# Fitting a nanobody to a charged patch on a ribonuclease domain

A protein surface that mixes acids, bases and aromatic rings poses an awkward chemical problem. Its polar groups are already well served by water, so a binder has to offer them suitable replacements while also fitting around the rings. This run faced such a site, mostly loops with a few strand residues, on a ribonuclease domain-containing protein from Pseudonocardiaceae. The binder was a nanobody of 114 residues.

Target sequence: MALSDLSADARQTVSDAQDGASGETYENREGVLPECEDGHYQLFHVGSQDRVIAGGDGEIYYTPDLYETFQAVDLDS

Starting nanobody: DVQLQESGGGLVQAGGSLRLSCAASGSLLSMDGVGWWRQAPGKEREFVARILSDGSIKLADSVKGRFTISIDSAENTLALQMNRLKPEDTAVYYCFADSRRQYWGQGTQVTVSS

Here is the predicted structure of the unmutated complex.
């Protein structure tokens, strides 16, 4: 999904993550995201049901539905 | 941190029923979402059912009409009633809750024999 498809709050959350904000560890126990070493993914809240996941290499994923589905966020338009 | 503990798993014949329970150390009603996921041997963990903070319920298509999810607020437990069980329902069932972070239980084994 494009960065512009996100809500303003979600885009701010992405920006905060890119600027080094600390999130919670996301363990990827669902196995939906690529397998990586422990601590690679960080979890950020947007609203009550949507989340941003930031990977250690700068990748961003968005879930609108509490981890049931994810979309990679295209940081370049 | 919230601790989750599942119970009620076991061996059951196809067509039978089981009721899973999940006891939580924190209020389930205060979570953004609570639910059940399952993992069969050699597969990724898959969504089964959840309840959101607004009370909305979703079940996976594979279990609709057979499974029911509920919260007992007096006991602070999350329940999964499983009816008309099939061998394909064989898995470890995990309670999960989400608020500041995700919380997962240790899992309870459900085995459905043909």
């Amino acid at each position: 999904m494009a960065l512009s498809d996100l809500s303003a709050d979600a885009r701010q959350t992405v920006s905060d993550a890119q600027d080094g904000a600390s999130g919670e560890t996301y363990e990827n126990r669902e196995g939906v995201l690529p397998e990586c070493e422990d601590g690679h993914y960080q979890l950020f809240h947007v609203g009550s049901q949507d989340r941003v996941i930031a990977g250690g290499d700068g990748e961003i994923y968005y879930t609108p539905d509490l981890y049931e589905t994810f979309q990679a966020v295209d940081l370049d338009s | 941190d919230v601790q989750l503990q599942e119970s009620g798993g076991g061996l059951v014949q196809a067509g039978g029923s089981l009721r899973l329970s999940c006891a939580a150390s924190g209020s389930l009603l205060s979570m953004d979402g609570v639910g059940w996921w399952r993992q069969a041997p050699g597969k990724e963990r898959e969504f089964v059912a959840r309840i959101l903070s607004d009370g909305s319920i979703k079940l996976a298509d594979s279990v609709k009409g057979r499974f029911t999810i509920s919260i007992d607020s007096a006991e602070n437990t999350l329940a999964l009633q499983m009816n008309r069980l099939k061998p394909e329902d064989t898995a470890v069932y995990y309670c999960f809750a989400d608020s500041r972070r995700q919380y997962w239980g240790q899992g309870t084994q459900v085995t459905v024999s043909s």

All structures and effects on binding were computed with a model, and none was measured. Numbering runs sequentially along each chain and follows no antibody scheme. In each trial, a script altered the best nanobody so far, the incumbent, and the variant was compared with it.

## Trial 1: Leucine in place of Asp32

Leucine at this CDR1 position was predicted to diminish binding. Asp32 had rested against the target's Ser48 and formed a salt bridge with its Arg51, whereas the variant could not be docked with confidence. A purely hydrocarbon side chain probably made a poor neighbor for the arginine.

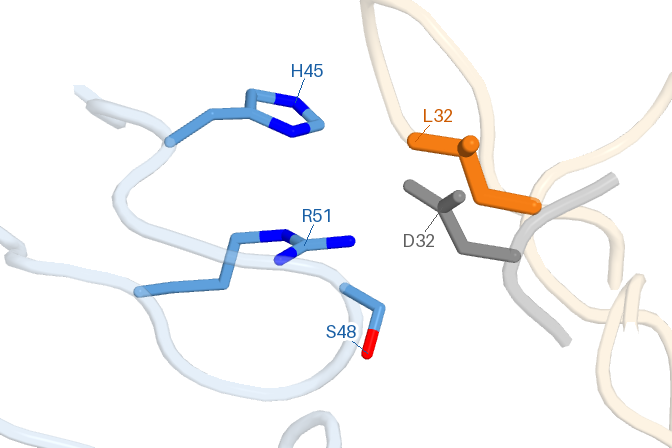
Leucine in place of Asp32 near the target's His45, Ser48 and Arg51, with the old side chain gray, the new one orange and target residues blue. Dashes in these pictures mark polar contacts in a single prediction; only those that persist from model to model count as bonds in the text.

## Trial 2: Arginine in place of Gly33, tyrosine in place of Arg101

Together, these changes brought a large predicted loss. Gly33 in CDR1 had grazed the target's Leu66, and Arg101 in CDR3 had leaned on its Glu24. No reliable pose emerged. Crowding at 33 and removing a positive charge near an acid were both plausible causes.

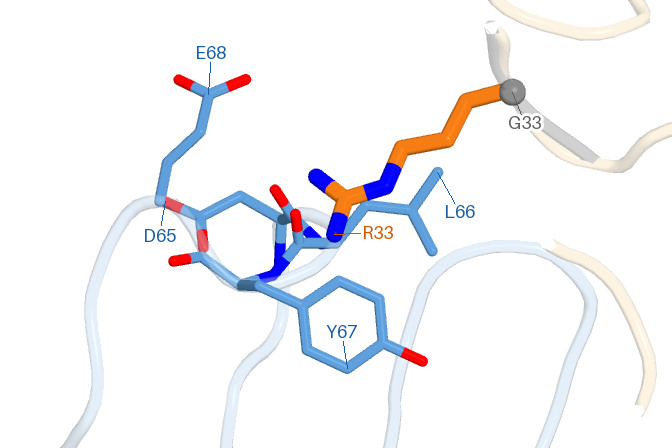
Arginine in place of Gly33, overlaid on the earlier pose beside the target's Asp65, Leu66, Tyr67 and Glu68.

## Trial 3: Leucine in place of Asp98

This CDR3 change was predicted to destabilize the complex severely. Asp98 had formed a salt bridge with the target's Arg51 while both hydrogen-bonding to and packing against its Tyr67. Leucine, though similar in size, could supply neither polar interaction, and the variant's placement became uncertain.

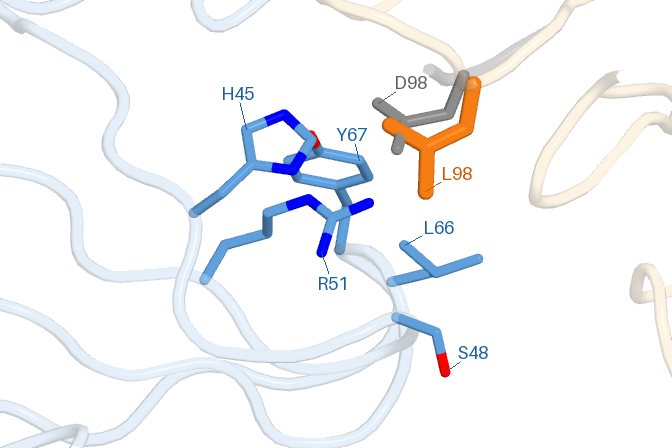
Leucine in place of Asp98, overlaid on the earlier pose near the target's Arg51 and Tyr67.

## Trial 4: Serine in place of Asp32

Serine left predicted binding about the same, so the incumbent stayed. A hydrogen bond to the target's Arg51 replaced the salt bridge, and the packing against its Ser48 disappeared. Set beside leucine, this suggested that polarity mattered more than charge here.

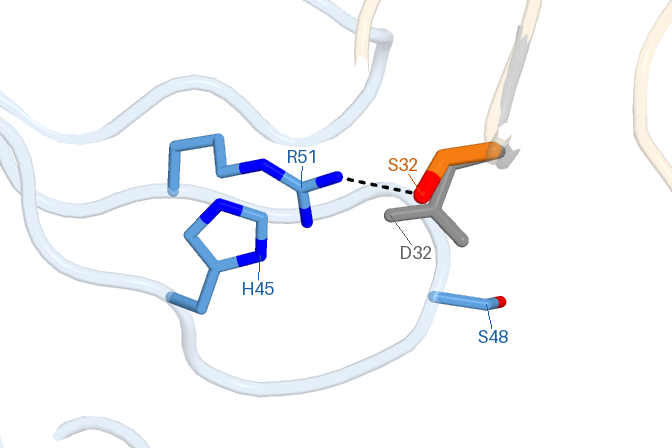
Serine in place of Asp32, with the target's His45, Ser48 and Arg51.

## Trial 5: Valine in place of Gln102

With valine in this CDR3 position, the nanobody was far less likely to bind, by the model. Gln102 had lain against the target's Tyr26 and Tyr67 and hydrogen-bonded to its Glu30. The variant had no dependable pose, perhaps because short, branched valine lacked both the reach and the amide.

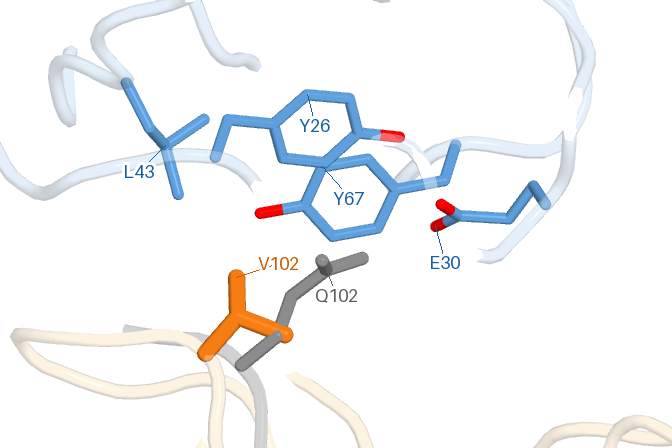
Valine in place of Gln102 among the target's Tyr26, Glu30, Leu43 and Tyr67.

## Trial 6: Leucine in place of Gly33, valine in place of Leu52

The pair was computed to be unfavorable. Leu33 packed against the target's Leu66, which glycine had only brushed, but the shorter Val52 in CDR2 nearly lost touch with the target's Gln49 and Leu66. The binder's Asp32 also stopped packing against the target's Ser48. The new contact apparently failed to offset the losses, though neither change could be blamed individually.

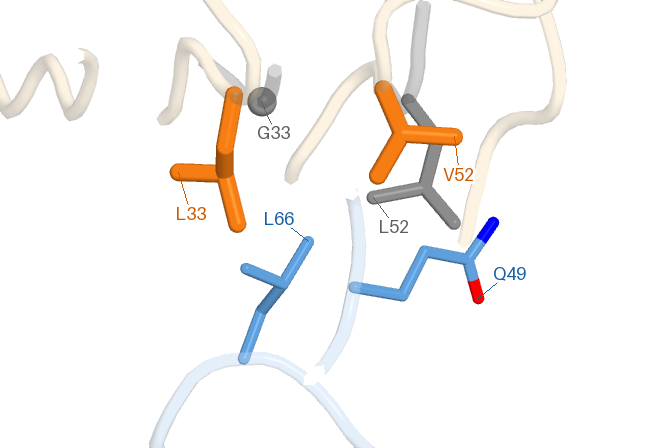
Leucine in place of Gly33 and valine in place of Leu52, with the target's Gln49 and Leu66.

## Trial 7: Lysine in place of Ser99

Lysine at this CDR3 position was computed to be neutral. Like serine, it made a backbone hydrogen bond to the target's His45, an interaction that needs no particular side chain. The binder's Arg101 gained a salt bridge with the target's Glu27, but the incumbent was not displaced.

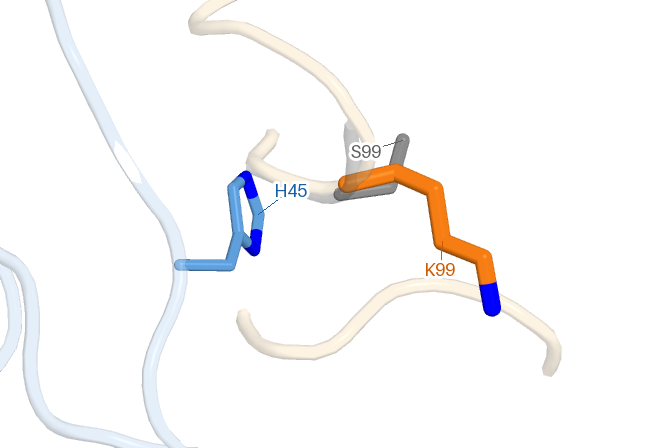
Lysine in place of Ser99 beside the target's His45.

## Trial 8: Phenylalanine in place of Asp98

Phenylalanine was predicted to diminish binding sharply. A ring might in principle stack against the target's Arg51 or Tyr67, but it could not reproduce aspartate's salt bridge and hydrogen bond to them. As with leucine, the model found no convincing arrangement.

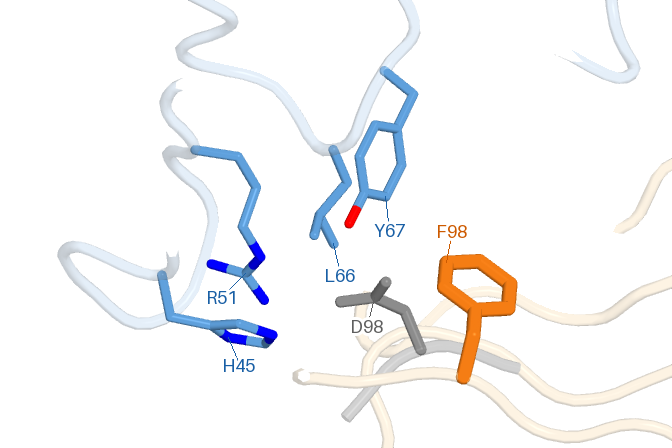
Phenylalanine in place of Asp98, with the target's His45, Arg51, Leu66 and Tyr67.

## Trial 9: Arginine in place of Ser30, alanine in place of Gly33

These two CDR1 changes gave a predicted gain, and the variant became the incumbent. Local contacts did not explain why: neither residue at 30 touched the target steadily, and Ala33, like glycine, only skimmed its Leu66. In the binder's framework, Trp37 gained packing against the target's Glu68, and Arg45 against its Glu30, while Asp32 in CDR1 lost its contact with the target's Ser48. The nanobody may have settled a little differently.

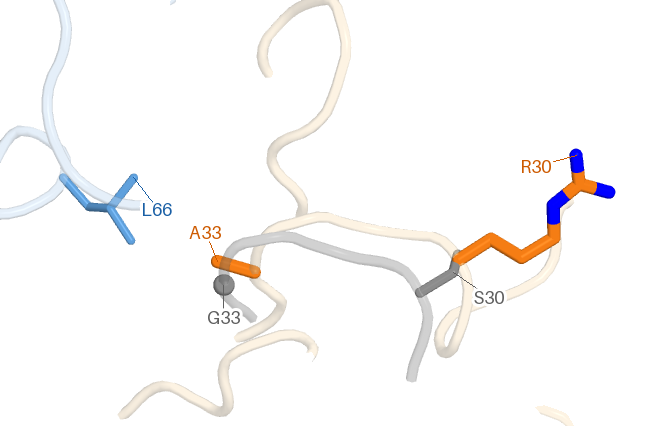
Arginine in place of Ser30 and alanine in place of Gly33, with the target's Leu66.

## Trial 10: Tryptophan in place of Ser99

Tryptophan made no appreciable difference to predicted binding and was not kept. The backbone hydrogen bond to the target's His45 persisted, and the large ring added no contact.

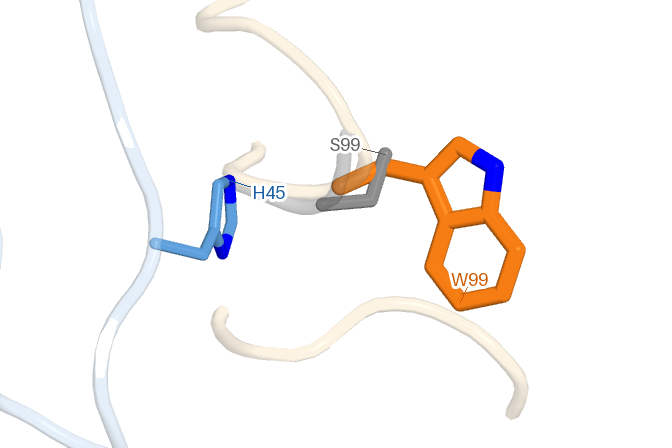
Tryptophan in place of Ser99 beside the target's His45.

## Trial 11: Asparagine in place of Arg50

The model rated this CDR2 variant about as likely to bind as the incumbent, which stayed. In the starting design, Arg50 had formed a salt bridge with the target's Glu68, but by now it merely brushed the target's Gln49 and Leu66. Asparagine kept a faint touch on Leu66, so there seemed to be little to lose.

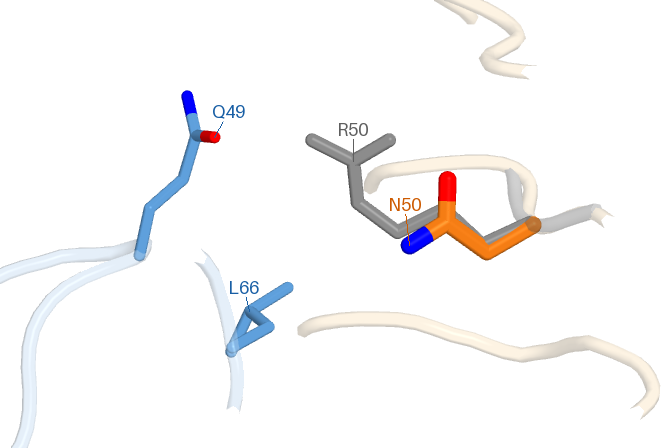
Asparagine in place of Arg50 near the target's Gln49 and Leu66.

## Trial 12: Serine in place of Asp98, glutamine in place of Ser99

This combination was computed to be highly unfavorable. Without a trustworthy pose, neither position 98's links to the target's Arg51 and Tyr67 nor position 99's bond to its His45 could be confirmed. Earlier trials cast suspicion on the missing acid, but this one could not separate the changes.

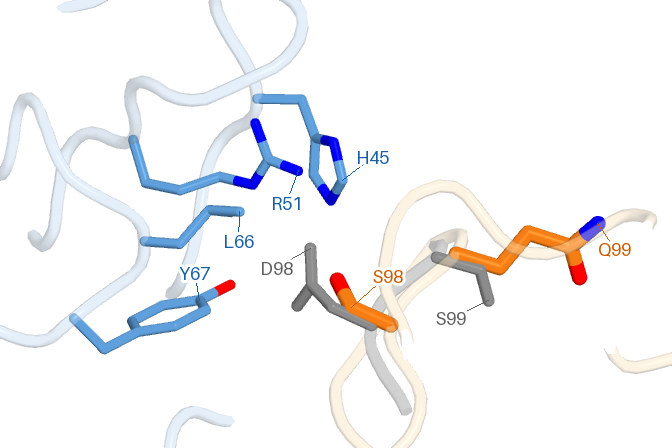
Serine in place of Asp98 and glutamine in place of Ser99, overlaid on the earlier pose near the target's His45, Arg51 and Tyr67.

## Trial 13: Asparagine in place of Asp32

Asparagine was predicted to boost binding and was carried forward. It gave up the salt bridge to the target's Arg51 and only lightly touched that residue and His45, so the contacts did not account for the gain. One possibility was that a neutral amide stayed polar while costing less to withdraw from water.

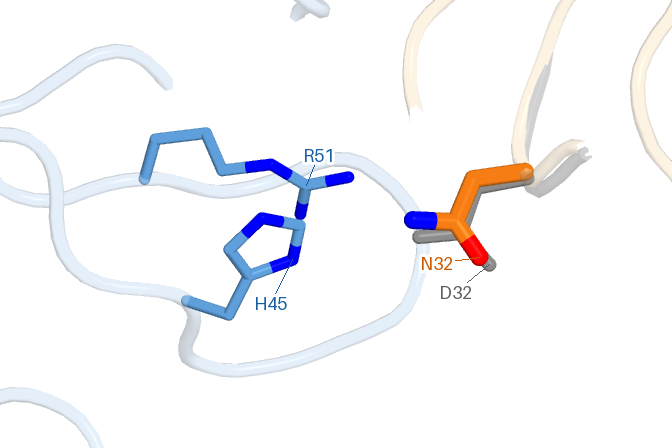
Asparagine in place of Asp32, with the target's His45 and Arg51.

## Trial 14: Serine in place of Asp98

On its own, serine produced a large predicted loss and no credible pose, enough to account for trial 12. Its short, uncharged hydroxyl was presumably unable to engage the target's Arg51 and Tyr67 together as the carboxylate had. Polarity alone did not suffice here.

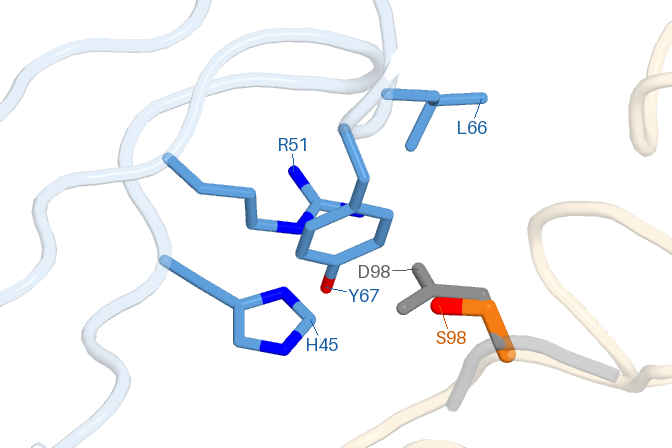
Serine in place of Asp98, overlaid on the earlier pose near the target's Arg51 and Tyr67.

## Trial 15: Alanine in place of Phe96

Alanine was predicted to destabilize the complex greatly. Phe96 in CDR3 had packed against the target's Tyr67, and without it the model could not place the nanobody confidently. Trimming the ring to a methyl group probably left a gap, and may also have loosened the loop.

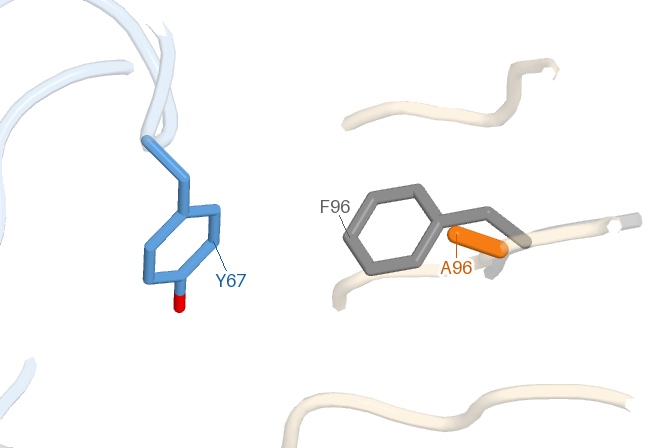
Alanine in place of Phe96 beside the target's Tyr67.

## Trial 16: Glutamine in place of Leu52, tryptophan in place of Ser99

The two changes were computed to be favorable, and both entered the incumbent. Leu52 had packed against the target's Gln49, whereas Gln52 also hydrogen-bonded to it and packed against the neighboring Leu66. Trp99 retained the backbone bond to the target's His45. The binder's Arg50 now lay against Leu66 and recovered its salt bridge to the target's Glu68. Tryptophan's earlier neutrality made glutamine the likelier contributor, although glutamine was never tried alone.

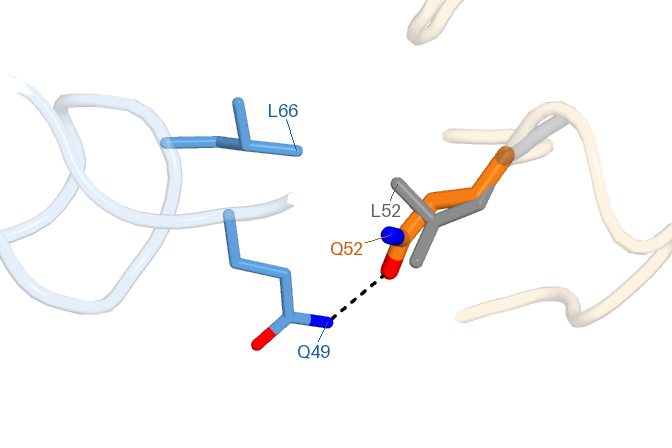
Glutamine in place of Leu52, with the target's Gln49 and Leu66.

## Trial 17: Glutamate in place of Asp98

Glutamate was predicted to stabilize the complex and was adopted. It preserved the salt bridge with the target's Arg51 and both the hydrogen bond and packing with its Tyr67. The binder's Gln52 also gained a hydrogen bond to the backbone of the target's Ser48. The extra methylene may have let the acid reach its partners while the neighboring loops sat more comfortably.

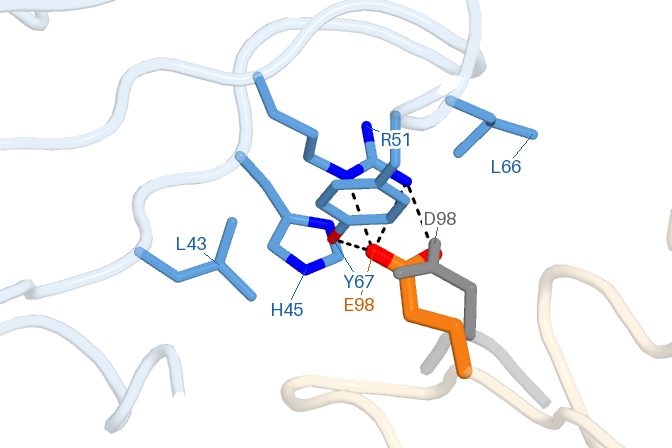
Glutamate in place of Asp98, with the target's His45, Arg51 and Tyr67.

## Trial 18: Tyrosine in place of Arg50

Tyrosine caused a large predicted loss. It still packed against the target's Leu66 and added a hydrogen bond to its Gln49, but the salt bridge to its Glu68 was gone. Asparagine had been tolerated when that bridge was absent, so the cost here may have reflected the restored charge pair, the bulk of the ring, or both.

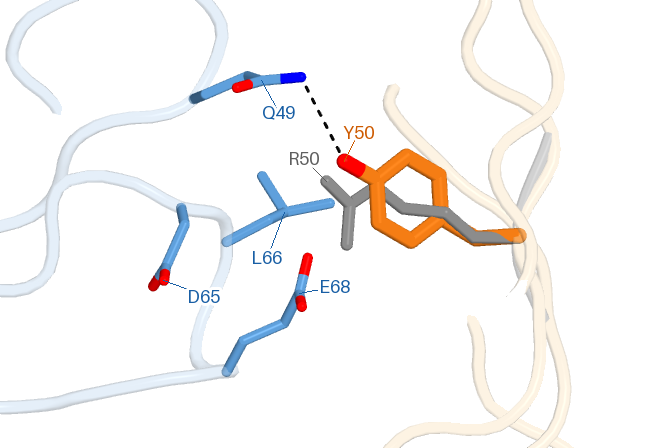
Tyrosine in place of Arg50 among the target's Gln49, Asp65, Leu66 and Glu68.

## The final design and what the target wants

The best design came from trial 17 and carried Arg30, Asn32, Ala33, Gln52, Glu98 and Trp99. It had a confidently modelled interface and was far more likely to bind than the start, by the model.

Final nanobody: DVQLQESGGGLVQAGGSLRLSCAASGSLLRMNAVGWWRQAPGKEREFVARIQSDGSIKLADSVKGRFTISIDSAENTLALQMNRLKPEDTAVYYCFAEWRRQYWGQGTQVTVSS

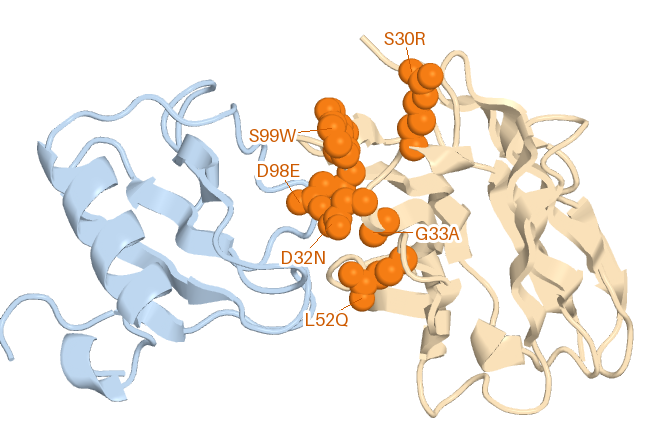
The final complex, with the target pale blue, the binder pale orange and side chains that differ from the start as orange spheres.

Above all, the predictions favored a CDR3 fitted around the target's Arg51 and Tyr67. That meant an acid at binder position 98, preferably glutamate, the Phe96 ring against Tyr67, and Gln102 reaching the target's Tyr26, Tyr67 and Glu30.

Around this core, the favored design met the target's acids with bases: Arg50 and Lys58 paired with Glu68, while Arg100 and Arg101 lay against Glu24, the latter also bridging to Glu27. Binder Gln52 offered both packing and hydrogen bonds to the target's loop at Ser48 and Gln49. Framework residues Trp37, Arg45, Phe47 and Trp104 added contacts, though they were never varied.

Elsewhere, the predictions favored a small polar residue at binder position 32, ideally asparagine, and allowed varied side chains at 99. A small residue at 33 looked prudent, although that position never changed alone. They argued against removing the acid at 98, shortening 96 or 102, and placing leucine at 32 or tyrosine at 50.